The target was a DUF1905 domain-containing protein, or possibly a single domain of it. Its binding site spanned strands, loops and helices, and combined aromatic side chains with prolines and arginines.

Target sequence: MQLTFSGPLIEWRGPAPYYFVAVPPEQAAQVREVARLLSYGWGVVPVRVQLGASVWTTSLFPRQGGYLVPVRAAIRRAEALHEGAEVTLSLGLGEAEPSQGT

Starting binder, a 78-residue helical minibinder: SLKKMKMLIKLEGEFMAYDTRLKKIEAANIALGRKLEAEGKEDEKDDAYDVDQDAFVKSAAAVVNYKARVQEILEMPQ

Structure prediction before any mutation:
């Protein structure tokens, strides 16, 4: 399964700040339908992410009925991103295989 | 049942490990933030916090979802 969406990079201030992009409600519902098959436990869904020229792996953070995509500082630096930047992400779920069309 | 009990014991062990790791990550980030501020290196805080981001996400998800996972196991048919 592959998903593409856009949204702002948001700062989540805790003891230390972390940065995320929220999965929009429609795409979050699609993730939720497959989450039981793809999760390696704890509701954590592994994903392959593409943002600009960067491709990396991370896990979706489940929160409040939705999901957040973590974007680490190395990626933010490589893509020249700051809080509030509008970005477009592509997520690959299920090993990010685009040819699961059987 | 014995199957449910084994599952709950394993789940609790995983939760305790993740809860401990989450607390260590949060404490380390607070200490590092204070150190960088004292050194006038606040611009370096974001890179420093990233070191444990994957561990943070996994640990936080385990802590947030533990009760729901326990309930799911308890509601399984025998």
């Amino acid at each position: 399964m592959q998903l593409t969406f856009s949204g702002p990079l948001i700062e989540w201030r805790g003891p230390a700040p972390y940065y995320f992009v929220a999965v929009p409600p429609e795409q979050a519902a699609q993730v939720r339908e497959v989450a039981r098959l793809l999760s390696y436990g704890w509701g954590v869904v592994p994903v392959r992410v593409q943002l600009g020229a960067s491709v990396w792996t991370t896990s979706l953070f489940p929160r409040q009925g939705g999901y957040l995509v973590p974007v680490r500082a190395a990626i933010r630096r490589a893509e020249a991103l700051h809080e509030g930047a509008e970005v477009t992400l592509s997520l690959g779920l299920g090993e990010a295989e685009p040819s699961q069309g059987t | 049942s014995l199957k449910k009990m084994k599952m709950l014991i394993k789940l609790e062990g995983e939760f305790m490990a993740y809860d401990t790791r989450l607390k260590k990550i949060e404490a380390a980030n607070i200490a590092l933030g204070r150190k960088l501020e004292a050194e006038g290196k606040e611009d370096e805080k974001d890179d420093a916090y990233d070191v444990d981001q994957d561990a943070f996400v996994k640990s936080a998800a385990a802590v947030v979802n533990y009760k729901a996972r326990v309930q799911e196991i308890l509601e399984m048919p025998q």

All structures and outcomes here were computed by a predictive model rather than measured, so real binding may differ. Each variant was made from, and compared with, the working design, meaning the best one so far.

## Variant 1: N29L and Y49L

Leucines replaced N29 in the binder's first helix and Y49 in its second. Neither had assignable contacts, because the starting design could not be placed reliably on the target. The calculation disfavored the pair. Placement remained uncertain, leaving no structural explanation.

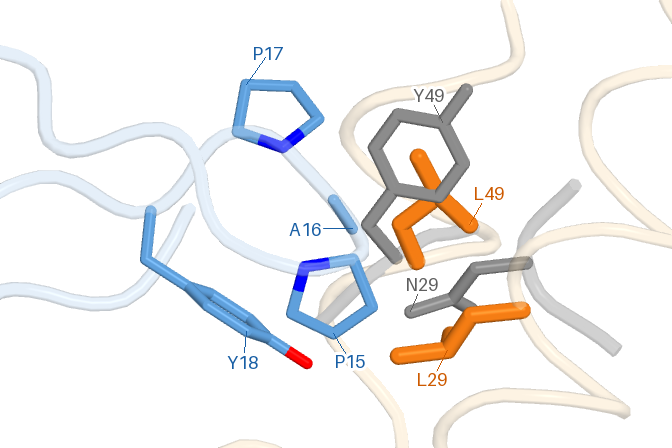
N29L and Y49L with target P15, A16, P17 and Y18; old side chains are gray, new ones orange and target residues blue. Only one of the repeated predictions is pictured each time, with dashes for its possible hydrogen bonds; some don't hold up in repeat predictions, and the text doesn't count them.

## Variant 2: A61L and R69W

Two second-helix residues of the same unplaced design, A61 and R69, became leucine and tryptophan. This variant was also disfavored. It found no dependable position, and neither mutation could be blamed separately.

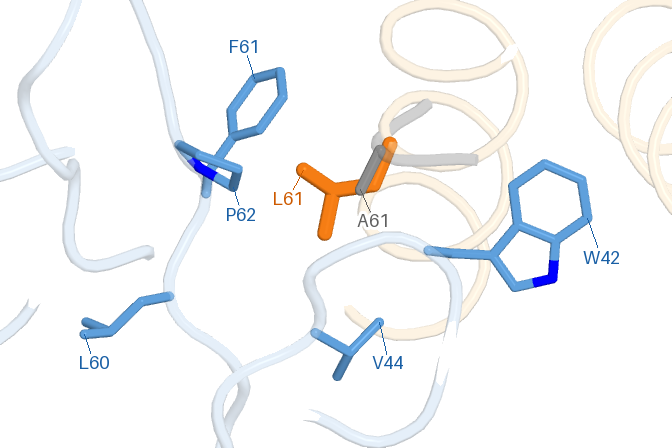
A61L with target W42, V44, L60, F61 and P62.

## Variant 3: F15Y

This mutation added a hydroxyl to first-helix F15, whose contacts were likewise unknown. The calculation favored it, and it entered the working design. The binder now took a defined position, with Y15 grazing target loop residue W42. So faint a contact did not readily explain the gain.

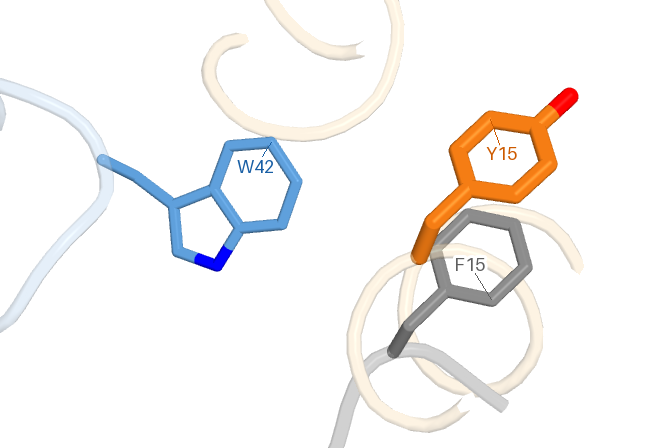
F15Y with target W42.

## Variant 4: L11M and Y66T

Binder L11 rested against target W42 from the first helix, while Y66 brushed it from the second. Changing them to methionine and threonine was disfavored. The binder's placement became uncertain again, suggesting that one or both original side chains helped hold the tryptophan.

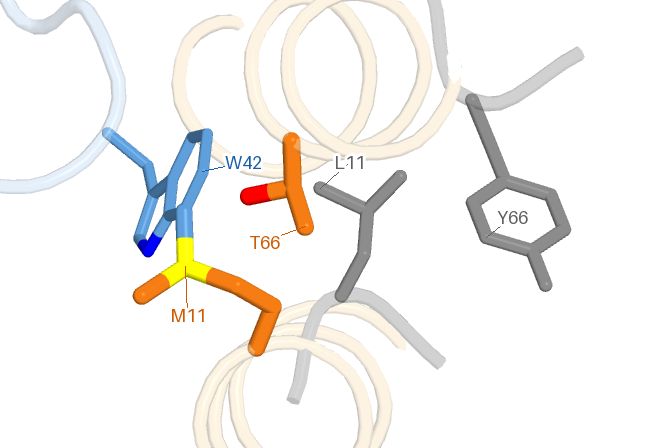
L11M and Y66T with target W42.

## Variant 5: E12R and K58H

Arginine replaced first-helix E12, which had no consistent target contact, and histidine replaced second-helix K58, which lay against target Y40. The pair was favored, and both were carried forward. R12 also lacked a steady partner, whereas H58 touched target V44 as well as Y40. The ring may have fitted this loop better, though the two effects were not separated.

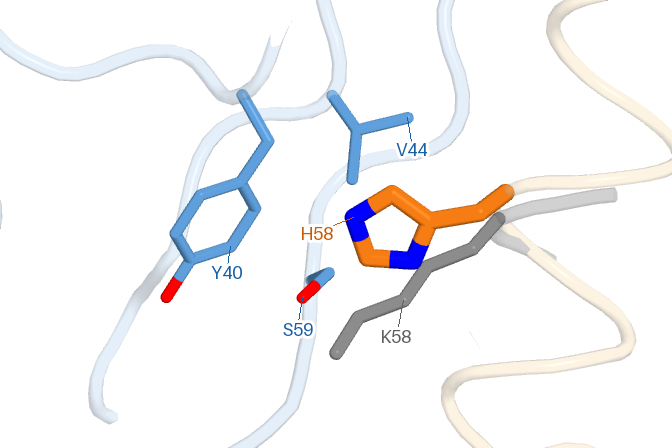
K58H with target Y40, V44 and S59.

## Variant 6: N65S

Second-helix N65, which hydrogen-bonded to the backbone of target P62, was shortened to serine. The calculation disfavored the change. S65 instead touched target W42 and hydrogen-bonded to its backbone. Binder V57 and V64 gained contacts with target S59 and P62, but binder A61 and V64 lost target F61, perhaps a poor trade.

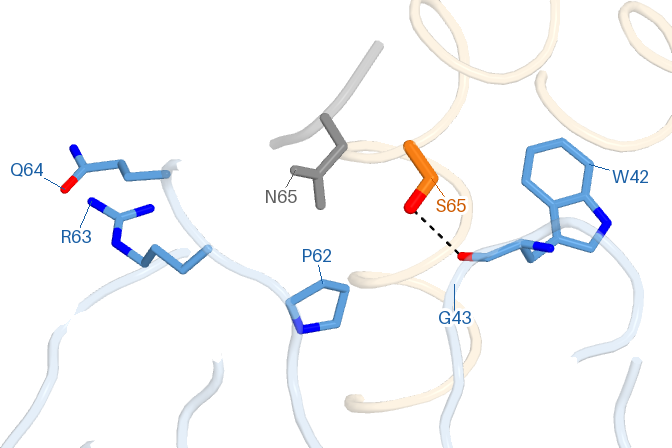
N65S with target W42, G43, P62, R63 and Q64.

## Variant 7: E26F and Y66I

First-helix E26, lying against target P15, became phenylalanine, and binder Y66, against target W42, became isoleucine. Together they were disfavored. Both kept their partners, but binder N65 switched its hydrogen bond from target P62 to W42, and binder A61 and V64 again left target F61. That recurring loss may have been the cost.

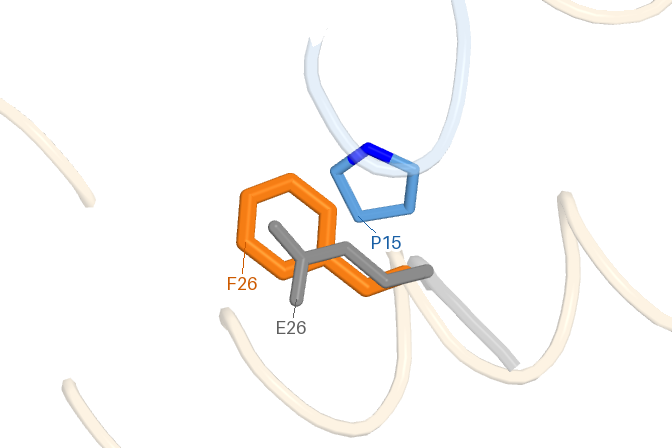
E26F with target P15.

## Variant 8: R69W

Binder R69, which leaned on target W42, became tryptophan, this time alone. The calculation was indifferent, and arginine stayed. W69 kept the contact, while binder D54 gained a hydrogen bond to target S59 and binder Y18 lost touch with W42. These changes may have offset each other.

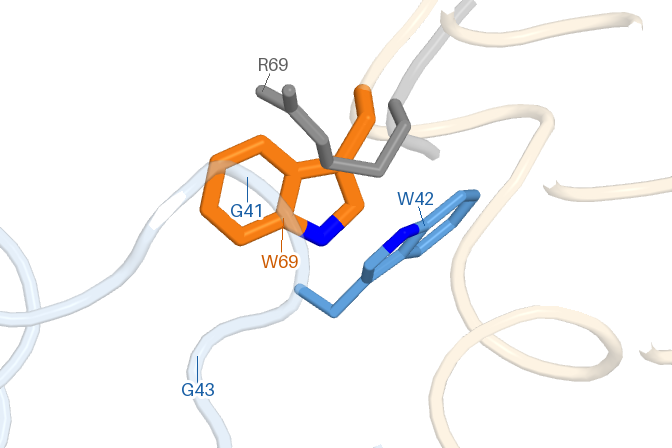
R69W with target G41, W42 and G43.

## Variant 9: F56H

Histidine replaced second-helix F56, which sat against the target's strand residues W12 and Y18. This was strongly disfavored, and the binder could no longer be positioned with confidence. The aromatic patch probably needed a hydrophobic ring, for which the smaller, more polar imidazole was a poor substitute.

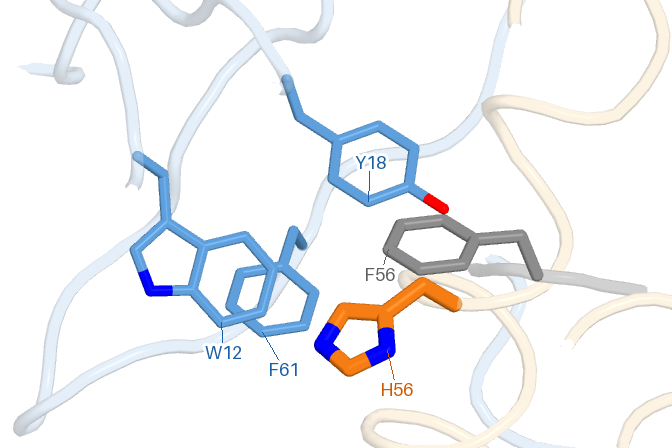
F56H with target W12, Y18 and F61.

## Variant 10: D52A

Second-helix D52, which had no lasting target contact, was trimmed to alanine. The calculation strongly favored this mutation, and it joined the working design.

The binder shifted, and A52 settled against target Y18. Binder E26 gained a hydrogen bond to that tyrosine, I30 met target A16, and R34 hydrogen-bonded to the backbone of target P15. In exchange, binder E14 lost its hydrogen bond to target W42, and E26 and N29 left target P15 and A16, respectively. Burying a carboxylate costs favorable interactions with water, so removing it probably let the helix approach the aromatic surface.

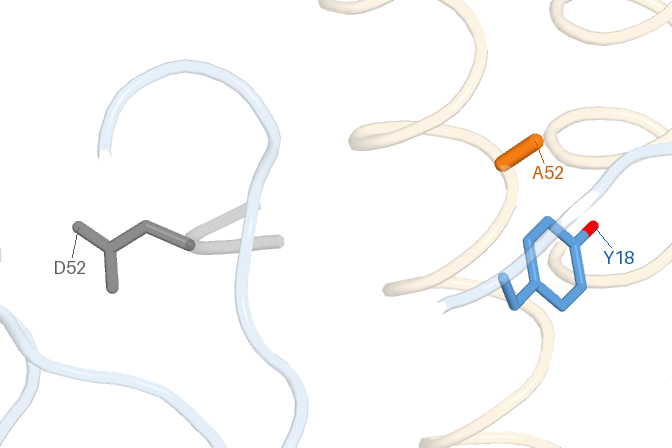
D52A with target Y18, the old binder superimposed on the new pose.

## Variant 11: A61I

Binder A61, whose methyl group lay against target P62, was enlarged to isoleucine. The result was heavily disfavored. I61 reached target G43 and V44 as well as P62, but binder V57 left target S59, and binder A62 traded its backbone-to-backbone hydrogen bond with target W42 for simple packing. The bulk probably held the backbones apart. The earlier variant containing A61L was consistent with this, without confirming it.

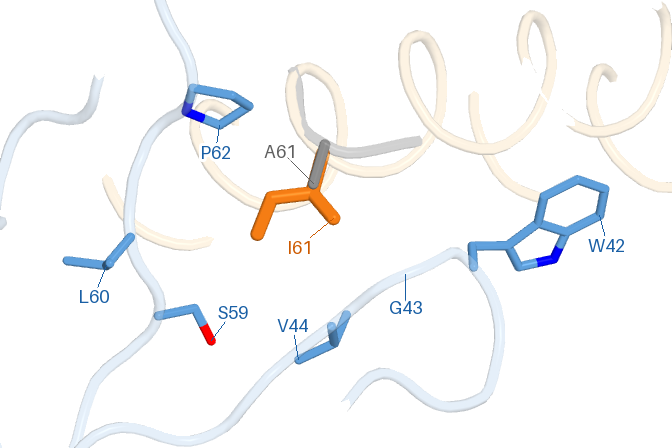
A61I with target W42, G43, V44, S59, L60 and P62.

## Variant 12: L11I and I30Q

In the first helix, L11 touched target W42, and I30 touched target P15 and A16. Their replacement by isoleucine and glutamine was neither favored nor disfavored, and was not kept. Those contacts survived, Q30 added a hydrogen bond to target Y18, and binder R69 added one to the backbone of target G41. Such bonds may merely have replaced bonds to water.

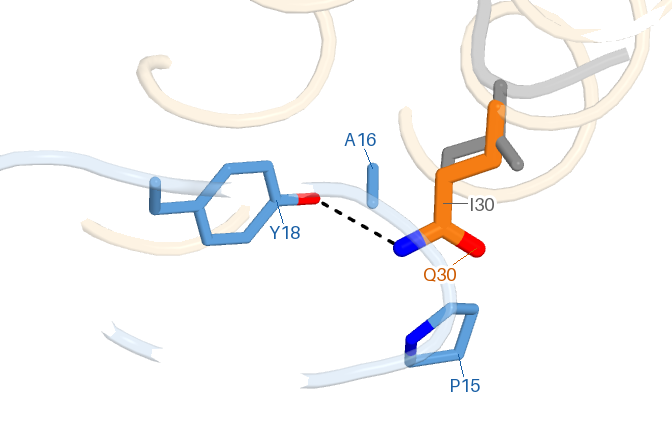
I30Q with target P15, A16 and Y18.

## Variant 13: Y18R and D43L

The binder's own Y18, against target W42, became arginine, and second-helix D43, salt-bridged to target R77, became leucine. The calculation showed no clear preference, so the working design stood. Both new residues touched the same partners, though without the salt bridge. Binder A61 and V64 gained packing with target V44 and P62, possibly compensating for this and for binder R69 leaving W42.

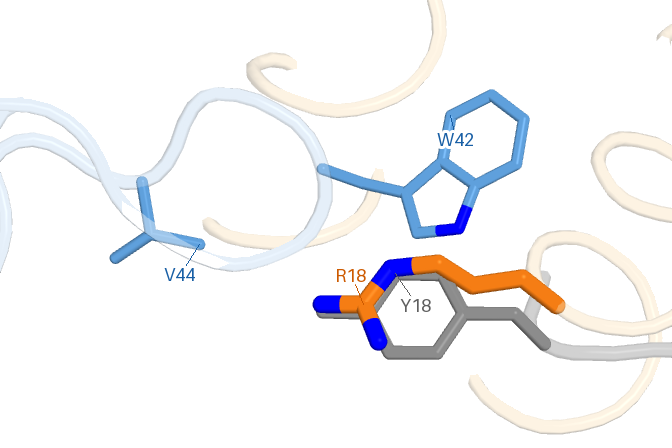
Binder Y18R with target W42 and V44.

## Variant 14: N65S

Serine again replaced binder N65, which now lay against target W42 and G43. This time the outcome was roughly neutral, and asparagine remained. S65 kept only W42, while binder E14 and V57 lost target W42 and S59. The working design already lacked the contacts that serine had cost earlier, which may explain the milder effect.

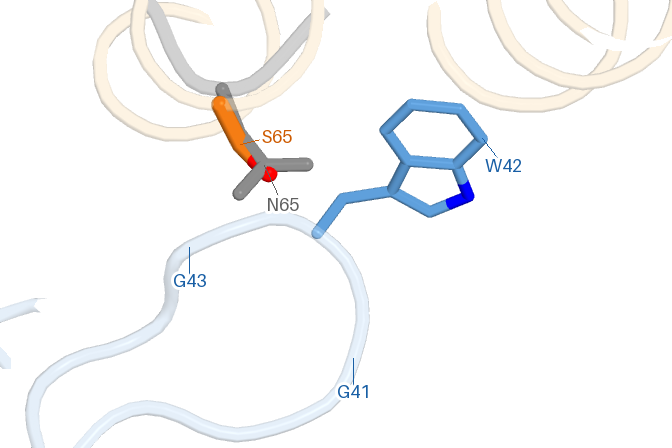
N65S with target G41, W42 and G43.

## Variant 15: V64I and E72K

In the second helix, isoleucine replaced V64, which just reached target P62, and lysine replaced E72, which formed a salt bridge with target R36. The pair made little difference and was not adopted. K72 put like charges close together, but I64 sat more fully against P62, and binder R69 hydrogen-bonded to the backbone of target G41. Either the effects canceled or the salt bridge mattered little.

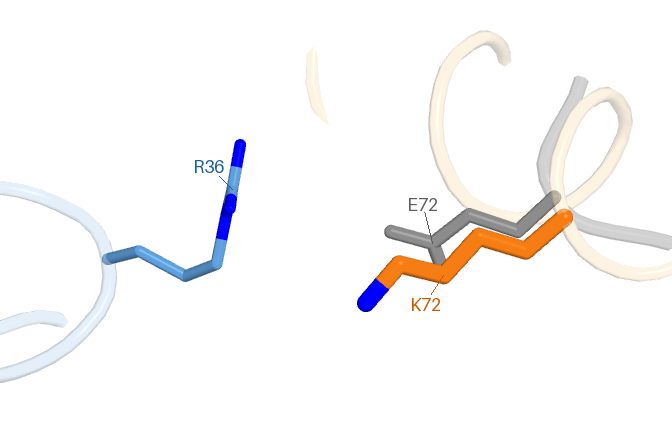
E72K with target R36.

## Variant 16: H58M

Binder H58, now touching target V44 and hydrogen-bonding to target S59, became methionine. The calculation leaned neither way, and histidine was retained. M58 kept the V44 contact without the hydrogen bond, binder V57 left S59, and binder D54 gained a salt bridge with target R72. The hydrogen bond thus appeared replaceable.

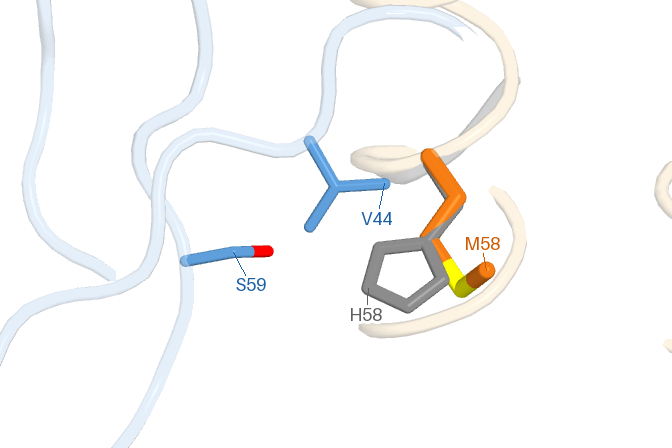
H58M with target V44 and S59.

## The resulting design

The best design overall carried E12R, F15Y, D52A and K58H. It was strongly favored over the start, and its interface was predicted with confidence.

Final sequence: SLKKMKMLIKLRGEYMAYDTRLKKIEAANIALGRKLEAEGKEDEKDDAYDVAQDAFVHSAAAVVNYKARVQEILEMPQ

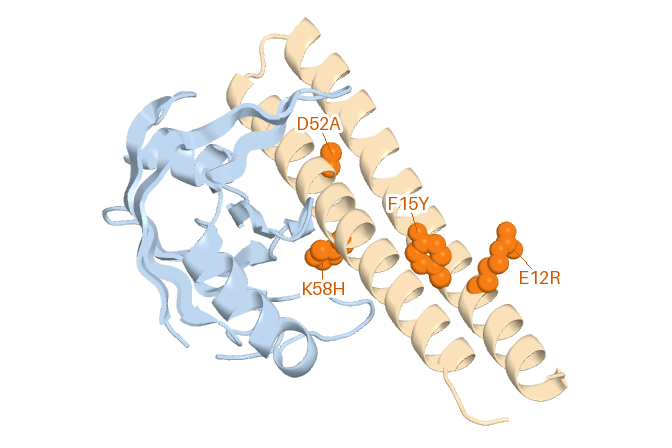
The final complex, with the target pale blue, the binder pale orange and the mutated side chains as orange spheres.

The predictions favored a binder that presented a largely nonpolar second-helix face to the target's strands. The clearest preferences were for small, uncharged A52 against target Y18, a hydrophobic ring at F56 against target W12, Y18 and F61, and compact A61 against target P62, apparently leaving room for the neighboring backbone hydrogen bond. Binder Q53, V57 and A60 extended this face but were never varied.

Target W42 was surrounded by side chains from both binder helices, including L11, Y15, Y18, N65, Y66 and R69. Here tyrosine was favored over phenylalanine at position 15, while the case for an aromatic residue at 66 rested only on paired mutations. Nearby, position 58 accepted histidine or methionine, and the outlying salt bridges from binder D43 and E72 seemed negotiable, again judging from pairs. Above all, the predictions argued against aspartate at binder position 52, a polar ring at 56 and extra bulk at 61.